# Fitting a nanobody to TraP

The target is the bacterial protein TraP, and the binder is a 118-residue nanobody. Every structure here is a computer model, and every verdict on binding is a prediction drawn from the modeled interface, with nothing measured.

Target sequence: MSGPTMAPVDGRRELKPEGHELLLIANESRLLDKVVNGAWQSNYIGSRGGLPKGLYDLTGAERPGKTGATKSFEGNVLHVDKKHVYQLQSNDKGKSNMVRHDLSLYKSPPDIGSMTKVDYVRGAGQVVGREQTLER

Starting nanobody: QVQLVESGGGLVQAGGSLRLSCAASGSISGLYLRGWYRQAPGKERELVAAIIVFDSFTYYADSVKGRFTISRDNAKNTVYLQMNSLKPEDTAVYYCAALDLESFTDYWGQGTQVTVSS

The predicted pose of the binder on its target:
Amino acid sequence: MSGPTMAPVDGRRELKPEGHELLLIANESRLLDKVVNGAWQSNYIGSRGGLPKGLYDLTGAERPGKTGATKSFEGNVLHVDKKHVYQLQSNDKGKSNMVRHDLSLYKSPPDIGSMTKVDYVRGAGQVVGREQTLER
Amino acid sequence: QVQLVESGGGLVQAGGSLRLSCAASGSISGLYLRGWYRQAPGKERELVAAIIVFDSFTYYADSVKGRFTISRDNAKNTVYLQMNSLKPEDTAVYYCAALDLESFTDYWGQGTQVTVSS
Repeated sequence: MSGPTMAPVDGRRELKPEGHELLLIANESRLLDKVVNGAWQSNYIGSRGGLPKGLYDLTGAERPGKTGATKSFEGNVLHVDKKHVYQLQSNDKGKSNMVRHDLSLYKSPPDIGSMTKVDYVRGAGQVVGREQTLER
Repeated sequence: QVQLVESGGGLVQAGGSLRLSCAASGSISGLYLRGWYRQAPGKERELVAAIIVFDSFTYYADSVKGRFTISRDNAKNTVYLQMNSLKPEDTAVYYCAALDLESFTDYWGQGTQVTVSS
């Protein structure tokens, strides 16, 4: 079991395939890093908002829908894009990993920083508990 | 341990220019992200410009694009913010920041005041 994206081995970022995305949370900022035309490009996407610092691999996130998982995932939402919700799952052993869920599982996009719990049965997910706050 | 020291702030008339400097010292080999933030009275701190040491990334807030330029002098381990065509809205305390990517430790300078008059 791998945790969330680990920091680069020697402070350099290994080049990934075109389109690979990482989320960097540091210096009171969130940056979205993406490989474009063979090089990393970064975009500022907002303030840190109290989220845990780290370099998170969005593209490499665990994908319970694809793997056919039967499991519950609980933790904070770190990022939301047009198709996915990215959750930092914390387990009982204090380790964390990035998990992505189809945005279609949610009635509305959840707020960054909110807690979410998603139960899967053979890859079919269902958001559990209180609905997220609707954006108007 | 990293220390960041800003300099170059001051009072300037609208339309003028200033160059801010941020010298880094200490265990600097792991520094990755270097940036400038600003905070005006009653407002939240905002990212103004940033550079990543290991690639060609630069970022500018929309409010400063075309007027501000971030640069780095590797030999002096110093990051600069060239601020041209200054406006009263640019009045703020400017902080430099750095991230050590290996430890994920944030470093901040003490801040330097920039005041743009009339």

Residues are numbered sequentially along each chain, without an antibody numbering scheme.

The starting design uses all three CDR loops and part of its framework. In CDR1, Y32 meets target R13 and L24, and L33 touches target L31. CDR2 reaches target G11, R12, R13, S42 and Y44. CDR3 lies across target L24, A26 and K53 to L55, while binder Y37, A98, D106 and W108 gather around target N27.

Each mutant carries one substitution and is compared with the template, the best design up to that point. It replaces the template only if it is predicted to bind better.

## 1. D55H

Is binding lost with D55H in CDR2?

Result: No, predicted binding is about the same, and the template stays.

The aspartate forms a salt bridge with target R13. Histidine instead rests against target D10 and hydrogen-bonds to it through a backbone atom. Binder Y32 and F54 also stop packing against target R13 and R12, respectively. The new contact may roughly offset these losses.

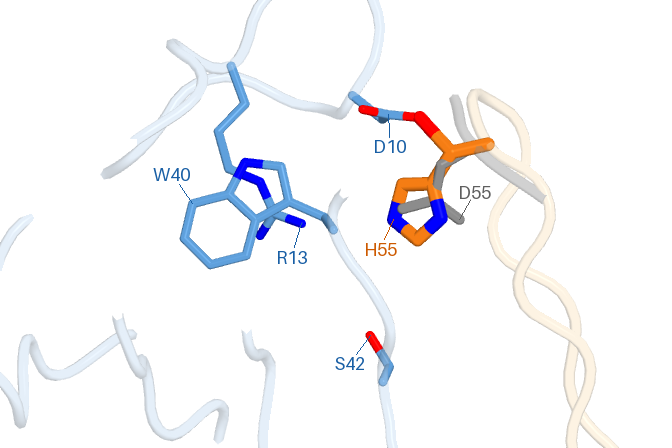
D55H near target D10, R13, W40 and S42, with the old side chain gray, the new one orange and target residues blue. Each close-up shows one of several predicted models, with close polar atoms joined by dashes; some don't hold up in repeat predictions, and the text doesn't count them.

## 2. L99W

Does L99W in CDR3 make the nanobody bind better?

Result: Yes, predicted binding goes up, and this mutant becomes the template.

Leucine covers target L24 and A26. Tryptophan keeps both and extends to target G54, which binder F104 gives up. The pose shifts, and binder Y37 moves its backbone-directed hydrogen bond from target N27 to E28. A broad ring plausibly suits this patch, where alanine and glycine leave room, though the shift may contribute too.

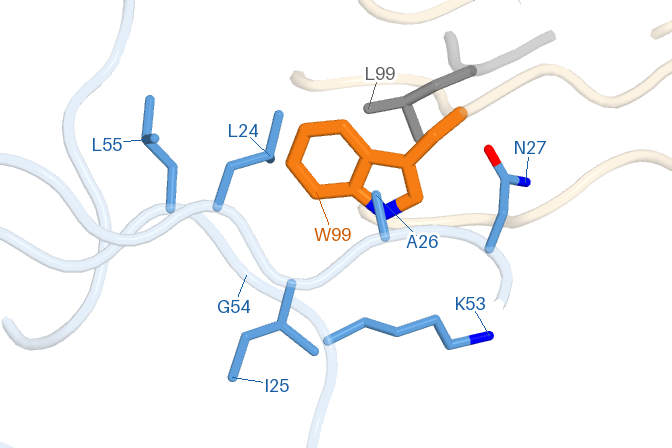
L99W beside target L24, A26 and G54.

## 3. Y59Q

Is Y59Q in CDR2 a gain or a loss for binding?

Result: A predicted loss, so Y59 stays.

Both side chains lie against target Y44, so the contacts alone do not explain the drop. A flexible, polar glutamine probably makes a poorer partner for that ring than another tyrosine does.

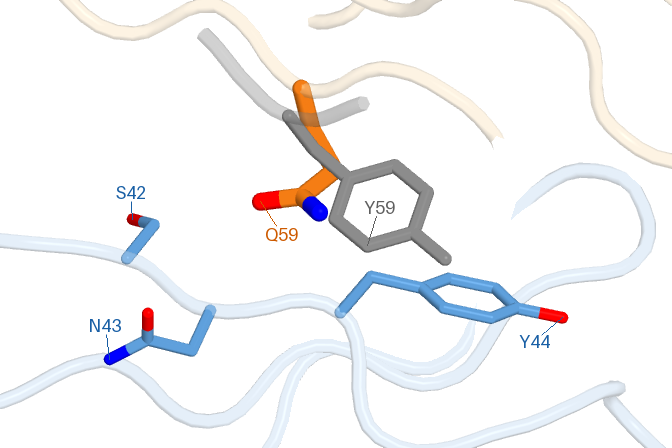
Y59Q beside target S42, N43 and Y44.

## 4. D106Q

With D106Q in CDR3, does the nanobody become less sticky?

Result: Yes, it is predicted to be far less sticky, and the template stays.

The aspartate hydrogen-bonds to target N27, including its backbone, and forms a salt bridge with target K53. The mutant cannot be placed reliably on TraP. Glutamine can still hydrogen-bond, but it is longer and neutral, which suggests that charge, reach or both matter here.

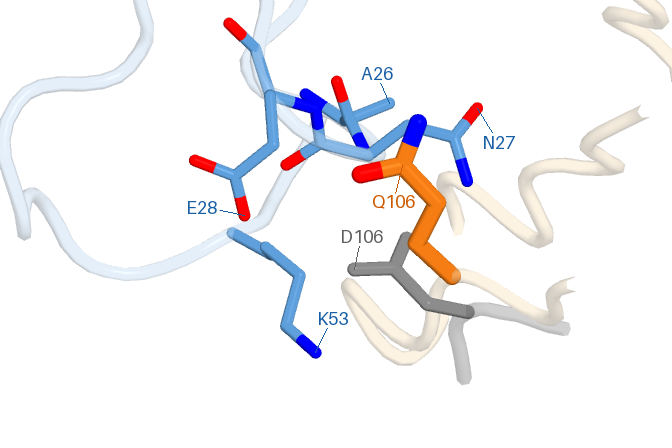
D106Q laid onto the template's pose, near target N27, E28 and K53.

## 5. Y32R

Would swapping the template for the CDR1 mutant Y32R improve the design?

Result: No, it is a large predicted setback, so Y32 stays.

Tyrosine hydrogen-bonds to target R13 and nestles against both R13 and L24. With arginine, no trustworthy binding arrangement emerges. The substitution removes a ring beside a greasy leucine and brings positive charge toward a target arginine, and either could be costly.

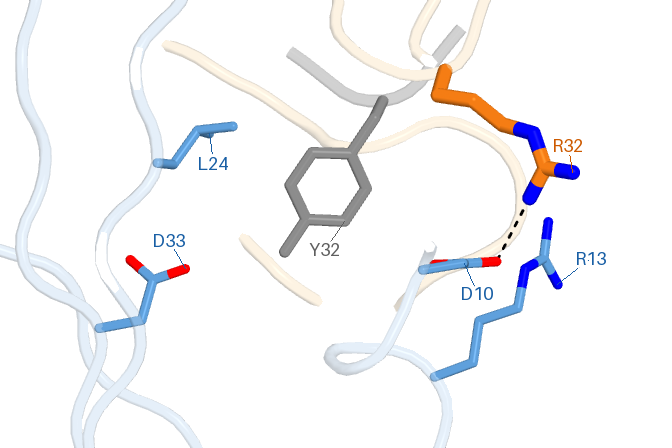
Y32R near target D10, R13, L24 and D33.

## 6. Y59W

Does Y59W in CDR2 strengthen, weaken or preserve binding?

Result: It weakens binding greatly, by this prediction, and is set aside.

Tyrosine lies against target Y44, whereas the tryptophan mutant has no dependable pose in which to read contacts. Aromatic character alone is evidently not enough. Since glutamine also fares worse, the site may favor tyrosine's particular size and shape.

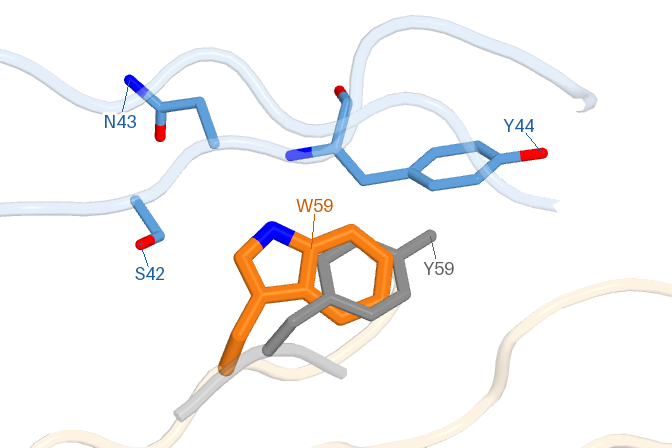
Y59W beside target S42, N43 and Y44.

## 7. D55G

Is binding lost with D55G in CDR2?

Result: Yes, predicted binding declines, so D55 stays.

The salt bridge to target R13 disappears, and glycine only grazes target W40. Histidine gives up the same bridge without a penalty, but it finds another partner. Glycine offers almost nothing in exchange and may also loosen the loop.

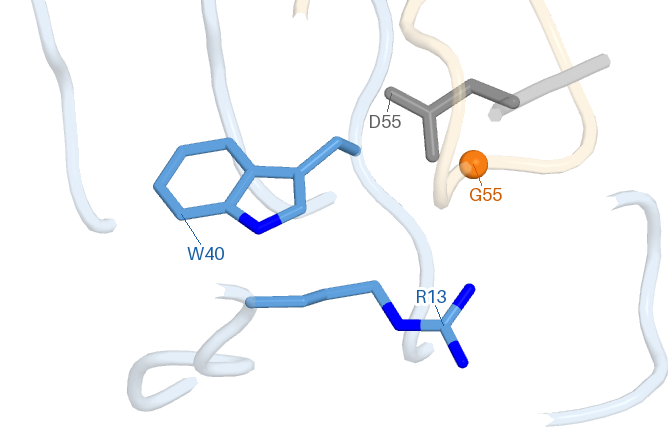
D55G near target R13 and W40.

## 8. L33I

Does L33I in CDR1 make the nanobody bind better?

Result: No, it is predicted to bind worse, and the template stays.

Leucine touches target L31, while isoleucine touches target L24 instead. Binder Y37 also loses its packing and hydrogen bond with target E28. The two side chains are similarly greasy, so the likely cause is shape: branching closer to the backbone may disturb the neighboring fit.

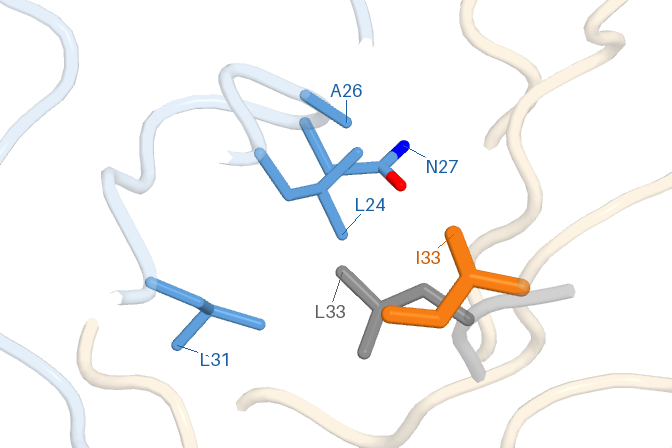
L33I among target L24, A26, N27 and L31.

## 9. F57Q

Is F57Q in CDR2 a gain or a loss for binding?

Result: A predicted gain, and the template now carries both L99W and F57Q.

Phenylalanine sits against target L31 and S42, whereas glutamine leans on target W40. Binder Y59 picks up L31 and a hydrogen bond to target D33, and binder Y32 reaches target L55, although binder A97 leaves target N27. Removing the bulky ring may let its neighbors settle in, so the benefit could be largely indirect.

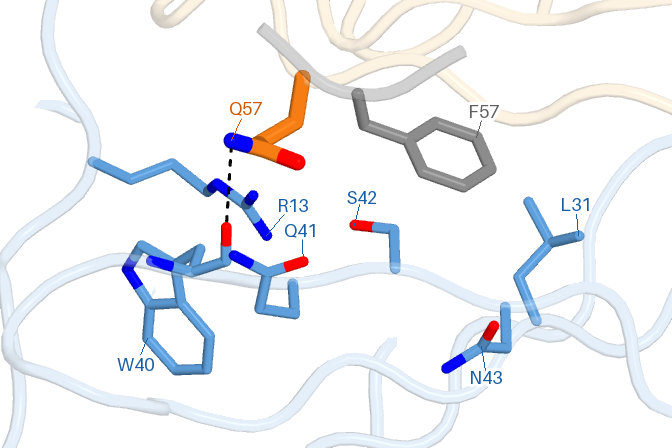
F57Q near target L31, W40 and S42.

## 10. Y107W

With Y107W in CDR3, does the nanobody become less sticky?

Result: Yes, less sticky in the model, so Y107 stays.

Tyrosine only brushes target N27, and tryptophan makes no lasting contact with TraP. The larger ring adds no interface, but so small a change in contacts does not explain the decline.

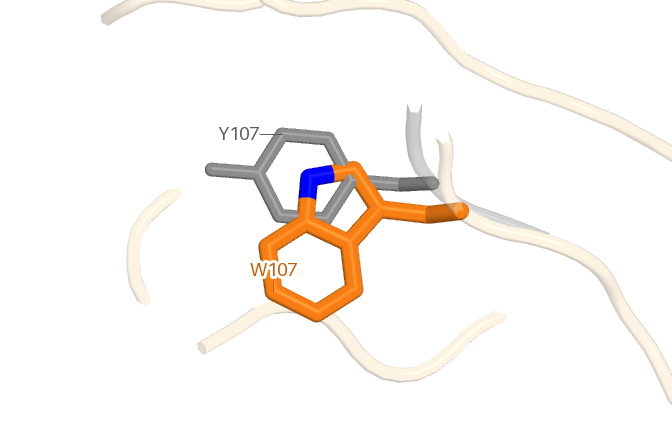
Y107W, with no target residue close enough to be drawn.

## 11. W99N

Would swapping the template for the CDR3 mutant W99N improve the design?

Result: No, the model predicts a large setback, and W99 stays.

In this template, tryptophan spans target L24, A26, K53 and G54. Asparagine keeps only A26 and adds a backbone hydrogen bond to target N27. Binder Y37 trades target E28 for N27, binder L33 leaves target L24, and binder F104 gains a backbone hydrogen bond to target K53.

The new hydrogen bonds apparently cannot replace the lost surface. Together with the leucine result, this points to a site that rewards broad nonpolar coverage.

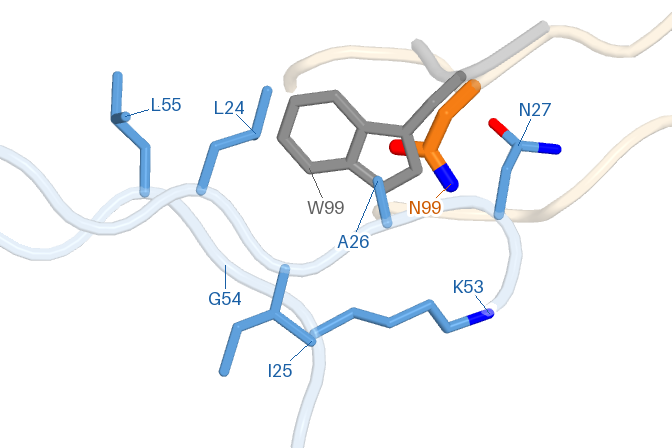
W99N beside target L24, A26, N27, K53 and G54.

## 12. D106F

Does D106F in CDR3 strengthen, weaken or preserve binding?

Result: It is predicted to weaken binding sharply and is set aside.

Phenylalanine has neither the charge for aspartate's salt bridge to target K53 nor side-chain atoms for hydrogen bonding to target N27. The mutant finds no convincing position on TraP. Greasy bulk seems a poor match for this polar site.

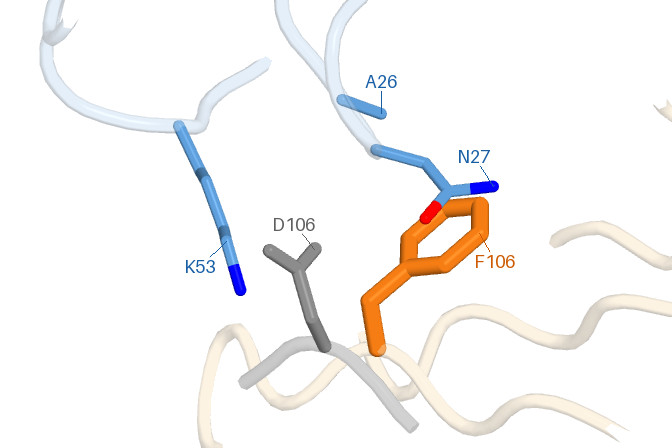
D106F near target A26, N27 and K53.

## 13. L33M

Is binding lost with L33M in CDR1?

Result: Yes, predicted binding falls steeply, so L33 stays.

Leucine here touches target L24 and L31. Methionine keeps L31 but exchanges L24 for target N27, and binder F54 comes away from target G11. As with isoleucine, binder Y37 loses its hold on target E28. That shared loss suggests leucine's shape helps keep this part of the interface aligned.

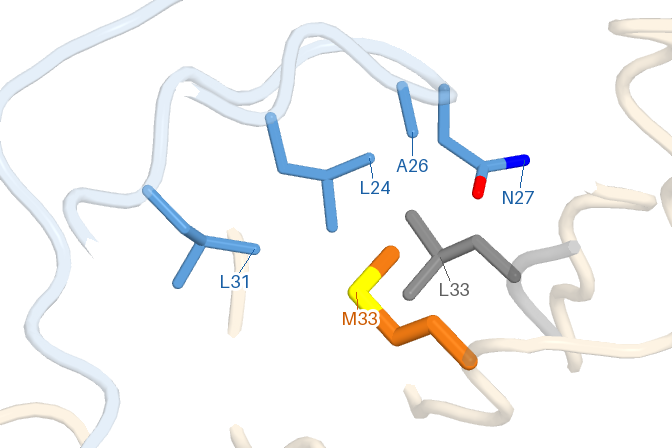
L33M among target L24, A26, N27 and L31.

## 14. I52F

Does I52F in CDR2 make the nanobody bind better?

Result: Yes, predicted binding rises, and I52F joins L99W and F57Q in the template.

Isoleucine only skims target R13 and D33. Phenylalanine fits against target R12, L24 and S42, and binder Y32 gains contact with target G11 and R12, including a hydrogen bond to the R12 backbone. In exchange, binder L33 leaves target L24 and L31, and binder L47 leaves target Y44. The ring probably fills underused space well enough to outweigh those losses.

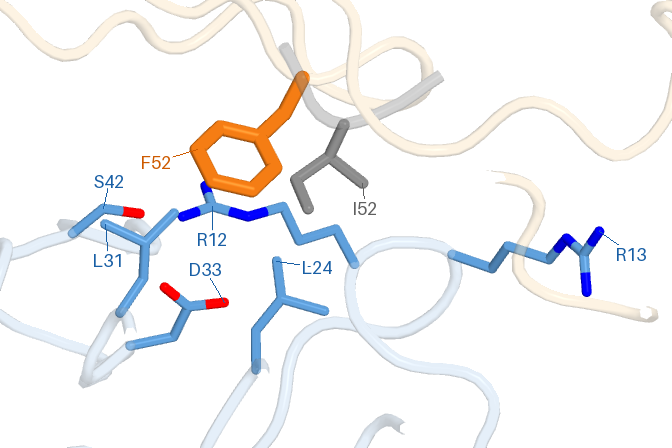
I52F near target R12, R13, L24, D33 and S42.

## 15. F104N

Is F104N in CDR3 a gain or a loss for binding?

Result: Seemingly neither; the prediction is a wash, and F104 stays.

Phenylalanine rests on target K53 and G54. Asparagine loses G54 but stays against K53 and hydrogen-bonds to its backbone. Elsewhere, binder Y32 and F52 shift contacts toward target R13 at the expense of G11 and R12, and binder D55 forms a salt bridge with R13. These exchanges appear to balance, so a ring seems optional here.

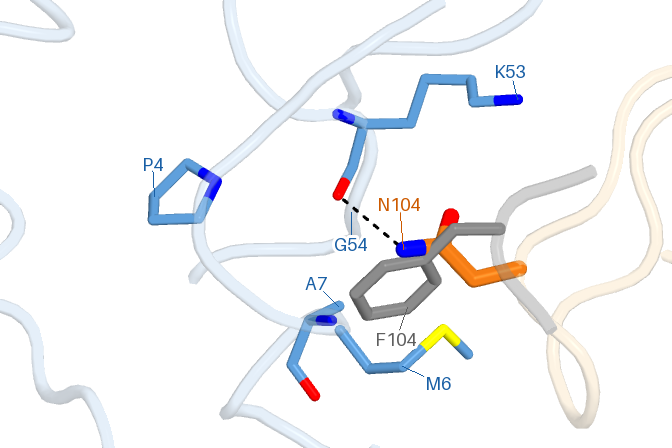
F104N near target P4, K53 and G54.

## 16. D106V

With D106V in CDR3, does the nanobody become less sticky?

Result: Yes, it is expected to be far less sticky, and the template stays.

Aspartate holds the backbone of target N27 and pairs with target K53. Valine is compact but nonpolar, and again the pose is too uncertain to interpret. Polar, aromatic and small greasy replacements all fare badly, and their shared lack of negative charge is the likeliest reason.

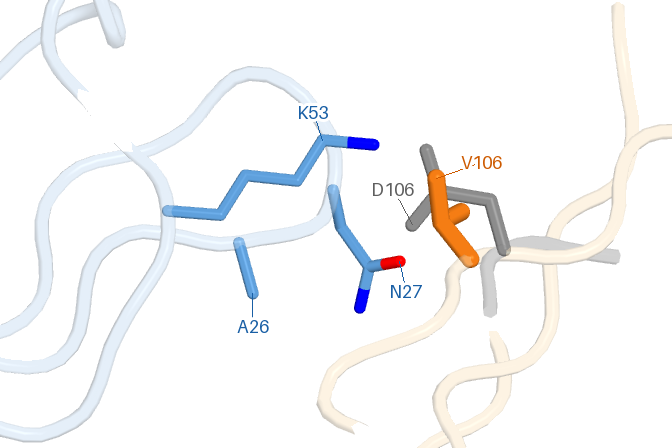
D106V near target A26, N27 and K53.

## The final design

The best design overall carries I52F, F57Q and L99W. It is predicted to bind far better than the starting nanobody, and its interface is modeled with confidence.

Final nanobody: QVQLVESGGGLVQAGGSLRLSCAASGSISGLYLRGWYRQAPGKERELVAAIFVFDSQTYYADSVKGRFTISRDNAKNTVYLQMNSLKPEDTAVYYCAAWDLESFTDYWGQGTQVTVSS

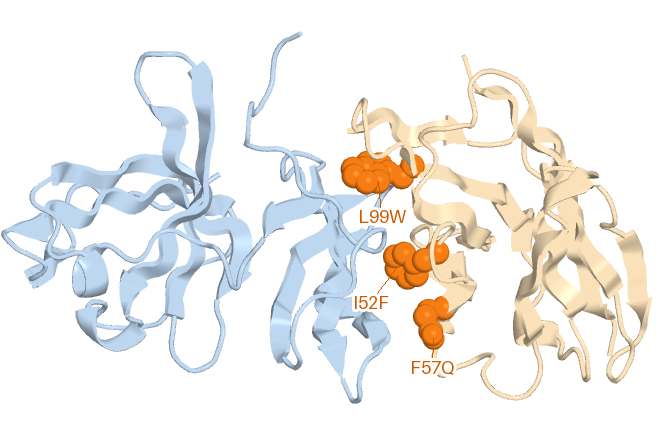
The whole final complex, with TraP pale blue, the nanobody pale orange and the side chains that differ from the start as orange spheres.

## What does TraP want from a binder?

The predictions favor a short acidic side chain at binder position 106, where aspartate links target N27 and K53. Binder Y37, A98 and W108 also surround N27, though they are untested.

They also favor aromatic coverage around target L24. Binder W99 spreads from there across A26 and G54, while binder F52 and Y32 connect L24 to the loop carrying R12. Binder position 59 does best with tyrosine against target Y44, and position 33 with leucine, even though its direct contacts fade in the final model. At position 57, glutamine is preferred to phenylalanine, perhaps because it makes room for its neighbors.

There is some freedom at binder position 55, which accepts histidine in place of aspartate, and at 104, which accepts asparagine. The predictions argue against a neutral residue at 106, a small polar one at 99, arginine at 32, glycine at 55, isoleucine or methionine at 33, and glutamine at 59. Extra bulk appears to help where there is surface to cover, as at 52 and 99, but tryptophan is disfavored at 59 and 107.